Student: What is the target, and where does the binder sit on it?

Tutor: The target is 4-hydroxybenzoyl-CoA thioesterase. The site is mostly helical, with hydrophobic side chains lying beside a cluster of arginines. Every structure and binding outcome here comes from computation, not experiment.

Student: The target's sequence is: MNVLWRTLLVLFRARRRLRREGPIDPNTVTRVRIRVLPTDIDLLRHLNNGRYLSLFDLGRWDLLTRAGLMAAMTKQGWYAVVAAETITFRRSLELWQRFDLETRMIGHDDRAVYLEHRALVAGEIYARAIIRARILRRTGGTVPHDELFAAVGRPDGLPDIEQWVHDWADGSALPSTKRPAPSVWE

The starting design, a 94-residue minibinder, is: PTPKEAYERAERKFQAAYARYMGDPTPANEAELSHRFKVFVIKLFNRMDAIPDGTDPDVADDDDNLAKVDPLDVAAAEIVAQQFARQVEEARRQ

In silico complex, binder last:
Amino acid sequence: MNVLWRTLLVLFRARRRLRREGPIDPNTVTRVRIRVLPTDIDLLRHLNNGRYLSLFDLGRWDLLTRAGLMAAMTKQGWYAVVAAETITFRRSLELWQRFDLETRMIGHDDRAVYLEHRALVAGEIYARAIIRARILRRTGGTVPHDELFAAVGRPDGLPDIEQWVHDWADGSALPSTKRPAPSVWE
Amino acid sequence: PTPKEAYERAERKFQAAYARYMGDPTPANEAELSHRFKVFVIKLFNRMDAIPDGTDPDVADDDDNLAKVDPLDVAAAEIVAQQFARQVEEARRQ
């Protein structure tokens, strides 16, 4: 079982909250509670490592919707793509376990925005991910960050992004899809 | 039409488009299925909005013009439709 129905419900709830309460500050730490389902586990009865990133998307949809960013981007003909992800696993989540998924925008550079996800059980971190995302036009090309913020507003109060995140982003980058990227082992 | 009536019509059109695509997977049928699923999600949201307080204001039944729909609802429908398309492709490959 995929996350389709959970995505629908998260988007519905976030949409209703946005309409009732107005947009949240983009620097808000948002929280979505998730229960590990039978379709999420591997043969060892732990949350499948790849499924963490799929479930973490739920927090991203919640944040972007409640901050008013989804509507604003849709109006402009823009969409976000994940360019890189890193995840660190500290403790395994098990079948039927509930966890809180926290999500926050942690910064940006001239090419990308950065989000952090944390899976928590009773306030303790079980997994942490950093997401590097780019905003693209449906007509093609990356939206420069100045144009992005002119259209959707610049977030206030973002924490300083840690140097290791910049280093990771630089070190993990792959060539543009407009250039060859042959597989060469050295 | 009421939110319930619009939802029930959208559900029937979606189910029909799904059956057509699964029986004849052409690009045209794929595009129709995608469109009908987006409309279905939008009408489902409208139906769910109407249930808690018993109000039943009429909603648009124009399922060919997403430009008239709140961009928030279009964005939500598009996200769910992309996940649905992946699920349909997996089902076809078995």

How do they meet?

Tutor: Binder helix 2 lies against target Leu8 and Phe12, while helix 3 covers a stretch from Leu4 to Leu18 and reaches Trp61, Met70 and Thr74. The binder's Asp49, Asp70 and Asp73 form salt bridges within the target's cluster of Arg15, Arg16 and Arg19.

Student: What does A76L do?

Tutor: It is expected to enhance affinity, and it becomes the current lead. In helix 3, Ala76 touches only target Leu11, whereas leucine also reaches Arg15 and Thr65. Binder Val41 gains a contact with target Leu8 too. The longer side chain probably fills space that a methyl group leaves empty.

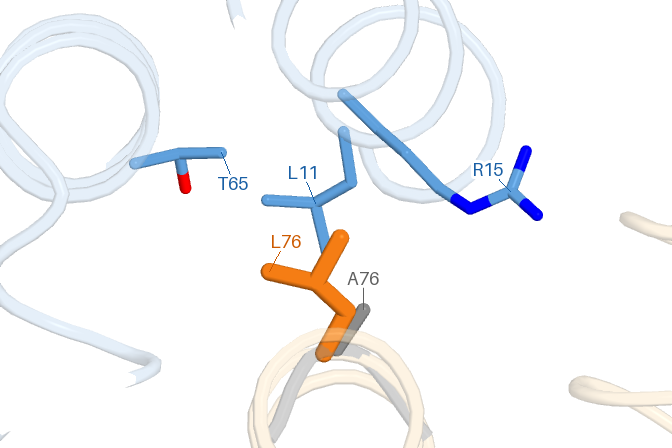
A76L is shown with the old side chain in gray, the new one in orange, and target Leu11, Arg15 and Thr65 in blue. Dashes in these pictures mark polar contacts in a single prediction; a bond that most other predictions lack is treated as absent in the text.

Student: How about F84W, farther along that helix?

Tutor: This mutation is expected to reduce affinity, so Phe84 stays. Either ring rests on target Leu4. The larger indole finds no new partner, but the contacts don't otherwise explain the loss.

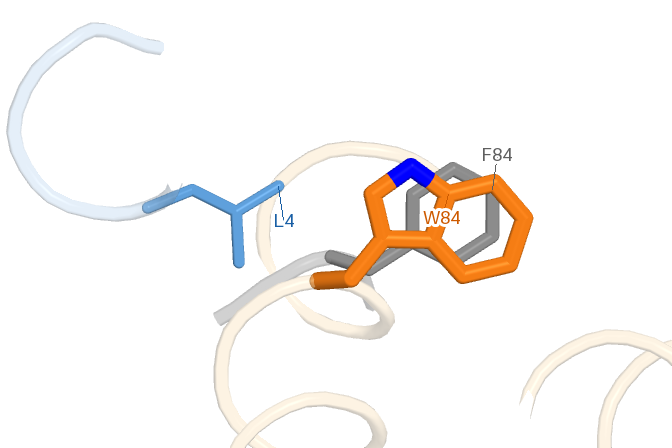
F84W is shown beside target Leu4.

Student: And F45D?

Tutor: A large reduction in affinity is expected, and the variant is dropped. Phe45, in helix 2, lies against target Leu8, Phe12 and Arg15, and with aspartate the binder has no reliable predicted placement. An acid might seem to suit the arginine, but it probably can't replace a ring that covers so much nonpolar surface.

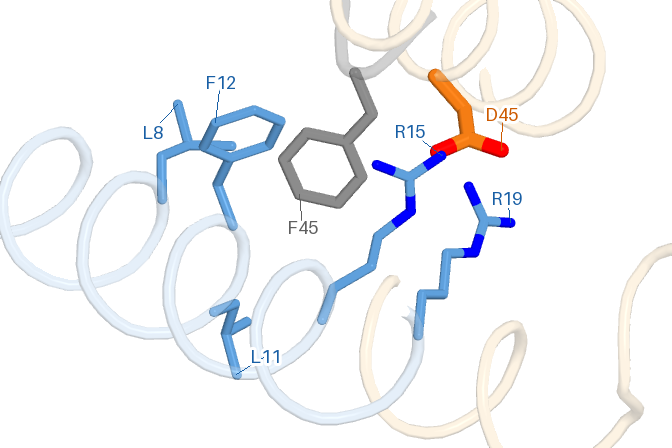
F45D is overlaid on the earlier pose, with target Leu8, Leu11, Phe12, Arg15 and Arg19.

Student: What happens with N46Y/D49S/D73E?

Tutor: Together they are expected to reduce affinity sharply, leaving the current lead in place. Binder Asn46 only grazes target Arg15, but Asp49 and Asp73 each pair with Arg15 and Arg19. The variant's binding arrangement is uncertain. Serine removes a charge, glutamate shifts one and tyrosine adds bulk, so any of them could be responsible.

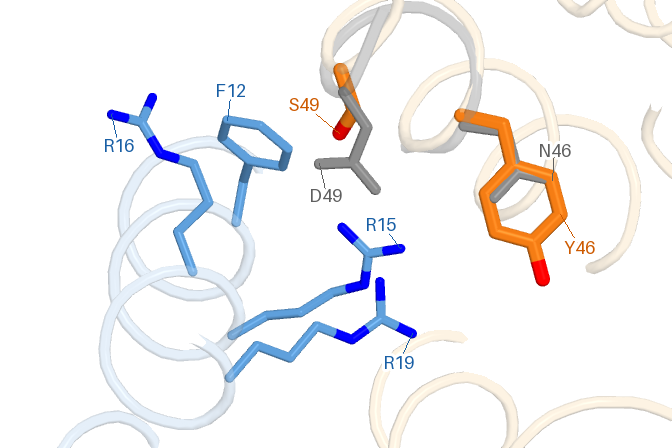
D49S and N46Y are overlaid on the earlier pose, near target Phe12, Arg15, Arg16 and Arg19.

Student: What about V80W?

Tutor: It is expected to reduce affinity greatly and isn't kept. Val80, in helix 3, sits against target Leu4 and Leu8. With tryptophan no dependable complex emerges, perhaps because the rigid indole is too big to fit between the helices.

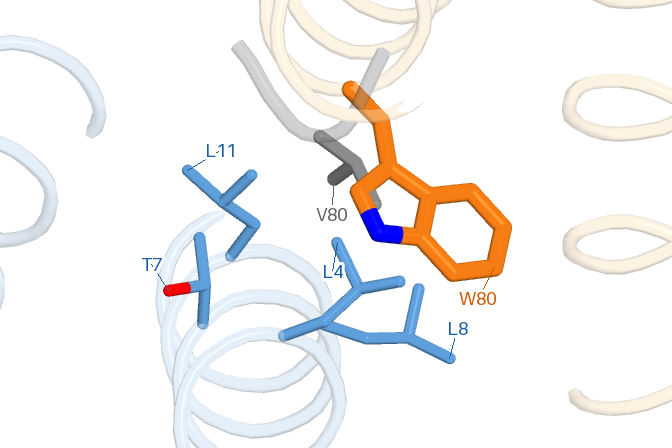
V80W is shown among target Leu4, Thr7, Leu8 and Leu11.

Student: And V80L, at the same position?

Tutor: Leucine is expected to enhance affinity, and it joins Leu76 in the current lead. It keeps target Leu8 and exchanges Leu4 for Thr7 and Leu11. Elsewhere, binder Leu76 gains target Met70, while binder Val41 and Ile79 lose target Leu8 and Leu11, respectively. There seems to be room for a somewhat longer aliphatic chain here, though not for tryptophan.

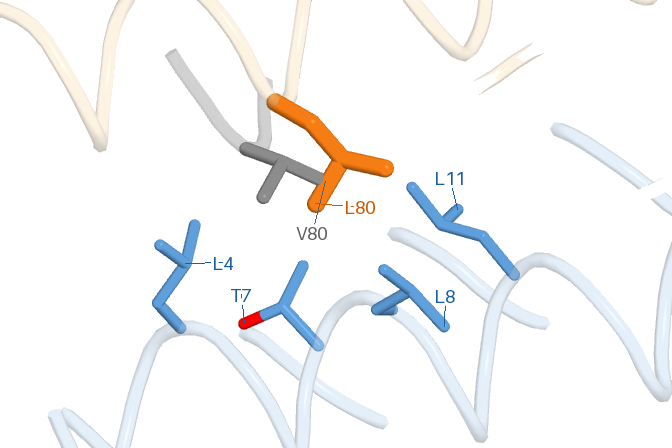
V80L is shown with target Leu4, Thr7, Leu8 and Leu11.

Student: How does D49L/P52A/D70F fare?

Tutor: Expected affinity is much reduced, so none of these is carried forward. In the current lead, Asp49 pairs with target Arg15 and Arg19, the loop residue Asp70 pairs with Arg19, and Pro52 brushes Arg16. The variant can't be placed with confidence. Replacing acids with hydrophobic groups beside arginines is a plausible cause, although the mutations aren't separated.

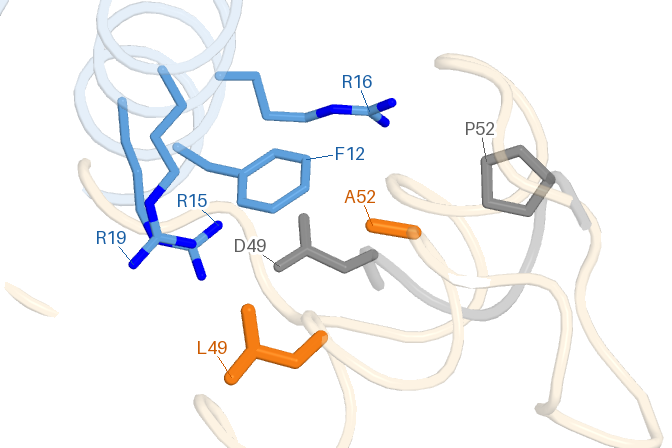
D49L and P52A are superimposed on the earlier pose, with target Phe12, Arg15, Arg16 and Arg19.

Student: What comes of P71E/D73N/L76R?

Tutor: This variant is also expected to reduce affinity severely, and is set aside. Binder Pro71 hardly meets target Ala71, but Asp73 bridges to Arg15 and Arg19, and Leu76 nestles among Leu11, Arg15, Thr65 and Met70. No trustworthy structure shows the new contacts. Neutralizing an acid while adding a positive charge near target Arg15 may be the trouble.

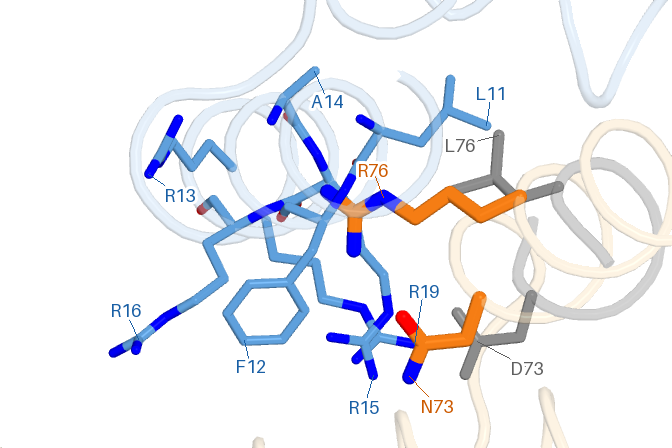
L76R and D73N are overlaid on the earlier pose, with target residues including Leu11, Arg15 and Arg19.

Student: What does F84W do now that Leu80 is present?

Tutor: Again it is expected to reduce affinity, and phenylalanine is retained. Both side chains still contact just target Leu4, so the cause remains unclear, but the preference holds with either valine or leucine at binder position 80.

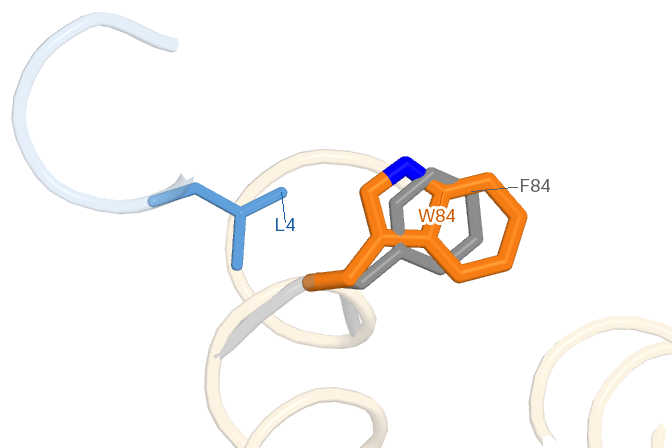
F84W is shown next to target Leu4.

Student: And A6V/P52L/L72V?

Tutor: The combination is expected to enhance affinity and becomes the current lead. Where Pro52 only skims target Arg16, Leu52 packs against both Phe12 and Arg16, and binder Asp49 and Asp53 gain salt bridges to Arg16. Val72 keeps target Leu18 but gives up Arg15, and position 6, in helix 1, has no lasting target contact either way. A closer fit along helix 2 is a reasonable explanation, but no single mutation can be credited.

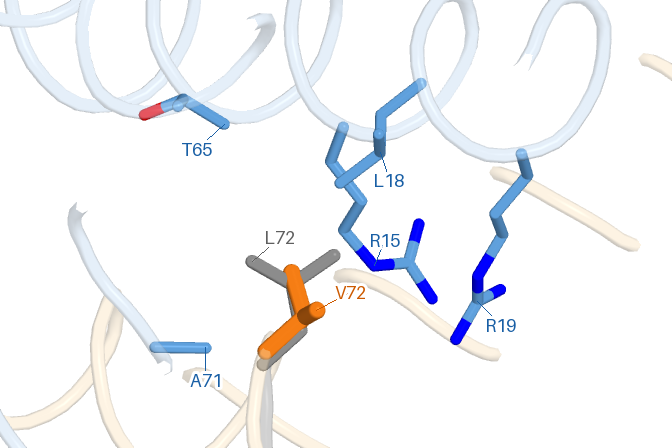
L72V is shown with target Arg15, Leu18, Arg19, Thr65 and Ala71.

Student: What is the effect of D70F/L80Q/Q83Y?

Tutor: A steep reduction in affinity is expected, so the current lead stands. The mutations replace Asp70, which pairs with target Arg19; Leu80, which touches Thr7, Leu8 and Leu11; and Gln83, which hydrogen-bonds to Thr7. How the variant would sit is unresolved. A polar amide among leucines could be costly, as could the lost charge or the added rings.

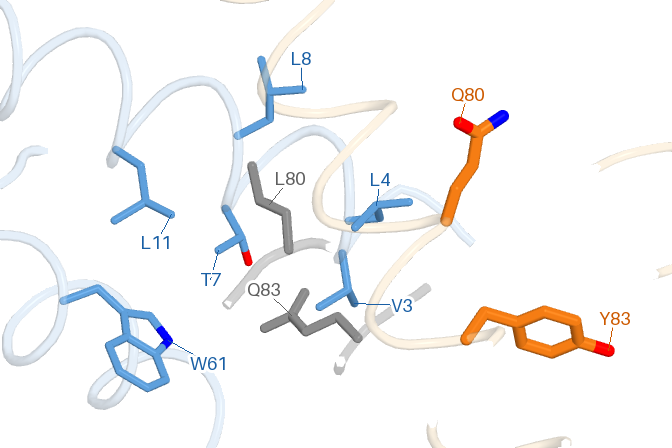
L80Q and Q83Y are laid over the earlier pose, with target Val3, Leu4, Thr7, Leu8, Leu11 and Trp61.

Student: How about L44F/L52M/I79M?

Tutor: Affinity is expected to stay about the same, and the variant isn't adopted. Phe44 adds target Leu9 to the Trp5 and Leu8 that leucine touches. Met52 keeps target Phe12 and Arg16, while Met79 keeps Trp61 and Met70 but loses Leu11, which Ile79 touches again in the current lead. Binder Phe37 and Gln83 also pick up target Leu4. These hydrophobic swaps may each be neutral, or their effects may cancel.

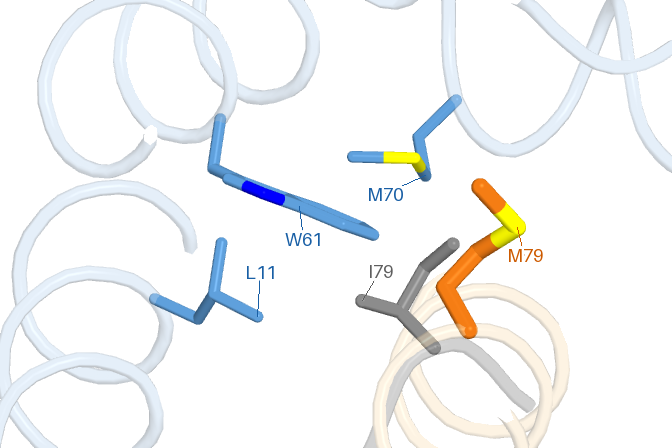
I79M is shown with target Leu11, Trp61 and Met70.

Student: What about L44K/M48A/Q83M?

Tutor: Enhanced affinity is expected, and all three enter the current lead. Met83 gives up glutamine's hydrogen bond to target Thr7 but lies against Val3, Leu4 and Thr7. In helix 2, Lys44 keeps target Leu8 and loses Trp5, and Ala48 still touches Phe12. Wider nonpolar contact at position 83 may outweigh the hydrogen bond, though its contribution isn't isolated.

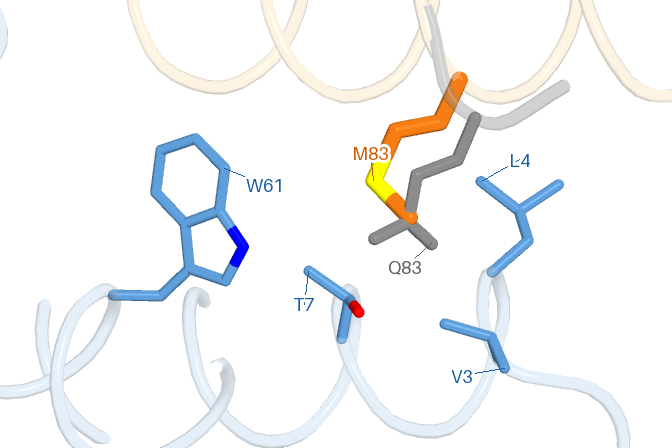
Q83M is shown with target Val3, Leu4, Thr7 and Trp61.

Student: What does D49T do?

Tutor: On its own it is expected to reduce affinity drastically, so Asp49 stays. The aspartate forms salt bridges with target Arg15, Arg16 and Arg19, whereas threonine offers only a hydrogen bond to Arg15. This suggests that the negative charge matters, which also fits the variants containing D49S and D49L.

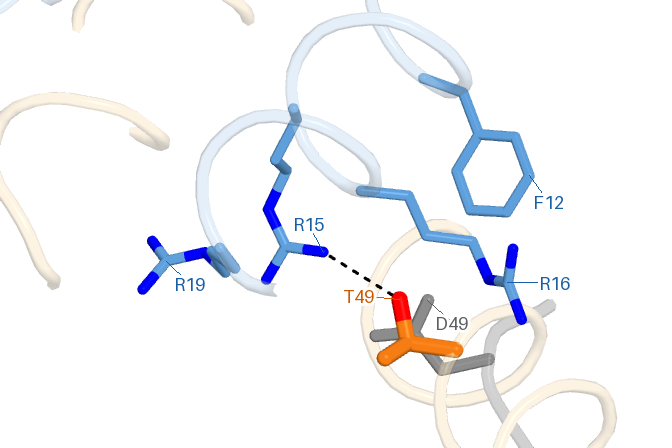
D49T is shown with target Phe12, Arg15, Arg16 and Arg19.

Student: And L76I?

Tutor: Isoleucine is expected to reduce affinity, and leucine is kept. Ile76 retains target Leu11 and Arg15 but no longer reaches Thr65 or Met70. The two are isomers, so shape is the likely reason: branching nearer the backbone puts less bulk at the tip.

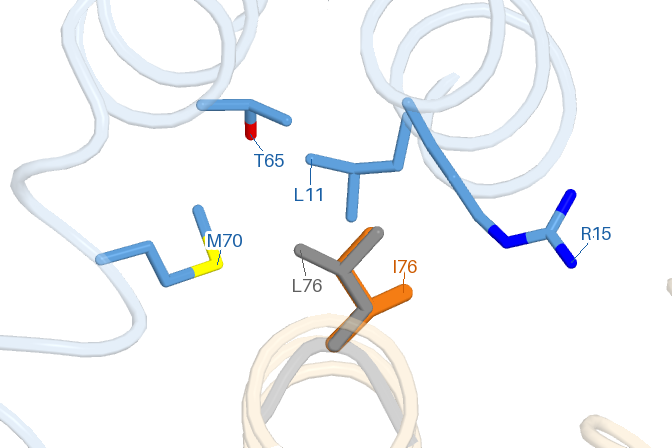
L76I is shown with target Leu11, Arg15, Thr65 and Met70.

Student: What happens with Q87S?

Tutor: It is expected to leave affinity essentially unchanged, and the current lead keeps Gln87. Glutamine rests on target Leu4, while serine just brushes Met1. That Leu4 contact apparently contributes little.

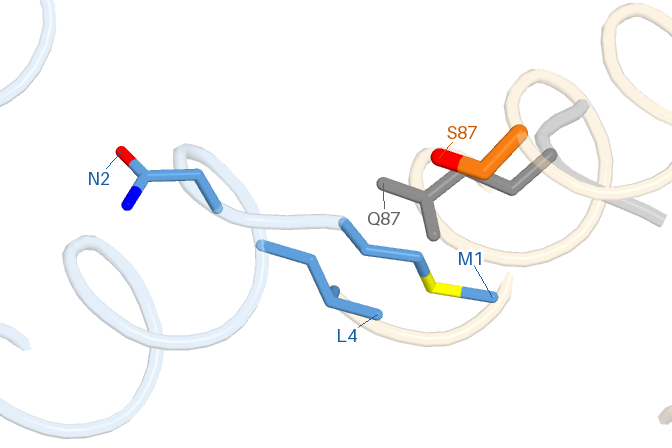
Q87S is shown near target Met1, Asn2 and Leu4.

Student: How does L76H/M83I/F84Y fare?

Tutor: It is expected to reduce affinity heavily and is discarded. His76 and Ile83 hold no stable contact, losing the target patches around Leu11 and Leu4, and Tyr84 leaves target Leu4 to graze Pro38 and Thr39. Binder Asp49, Val72 and Ala75 also lose target Arg19, Leu18 and Thr74, respectively. The whole binder seems to shift, and no one mutation can be blamed.

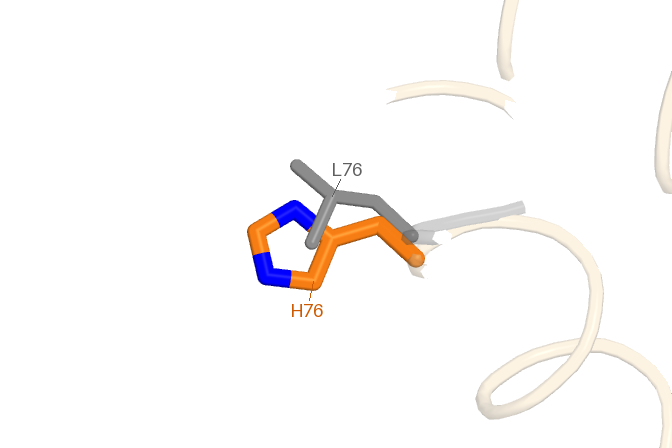
L76H is shown with the old binder laid onto the new pose and no target residue near enough to draw.

Student: Which design comes out best overall?

Tutor: The one carrying A6V/L44K/M48A/P52L/L72V/A76L/V80L/Q83M. These mutations are expected to enhance affinity greatly over the start, and the interface is predicted with confidence.

Its sequence is: PTPKEVYERAERKFQAAYARYMGDPTPANEAELSHRFKVFVIKKFNRADAILDGTDPDVADDDDNLAKVDPVDVALAEILAQMFARQVEEARRQ

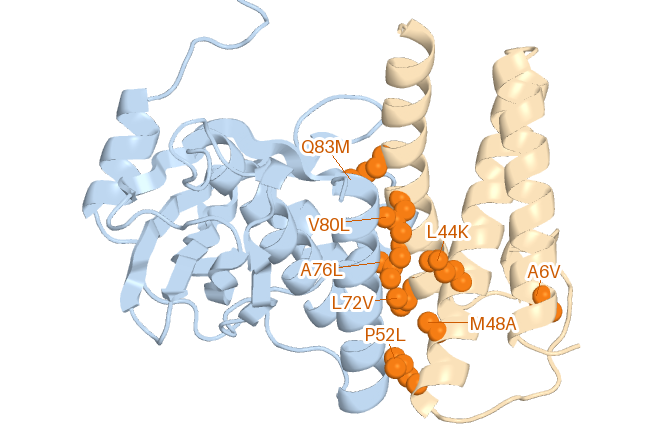
The final complex has the target in pale blue, the binder in pale orange, and side chains that differ from the start as orange spheres.

Student: So what does this target want from a binder?

Tutor: The predictions favor acids facing target Arg15, Arg16 and Arg19. The clearest case is binder Asp49; Asp53, Asp70 and Asp73 also form salt bridges, but none is changed alone. Beside them, the predictions favor well-fitted hydrophobic side chains: Phe45 against target Leu8 and Phe12, Leu76 reaching from Leu11 to Met70, Leu80 among Leu4, Leu8 and Leu11, and Phe84 on Leu4. Binder Leu52 and Met83 extend that surface, though each arrives with other mutations, and position 87 tolerates serine.

They disfavor removing the charge at position 49, an acid at 45, isoleucine at 76, and tryptophan at 80 or 84. Polar or charged residues at 76 and 80 look risky too, on the evidence of combined mutations only.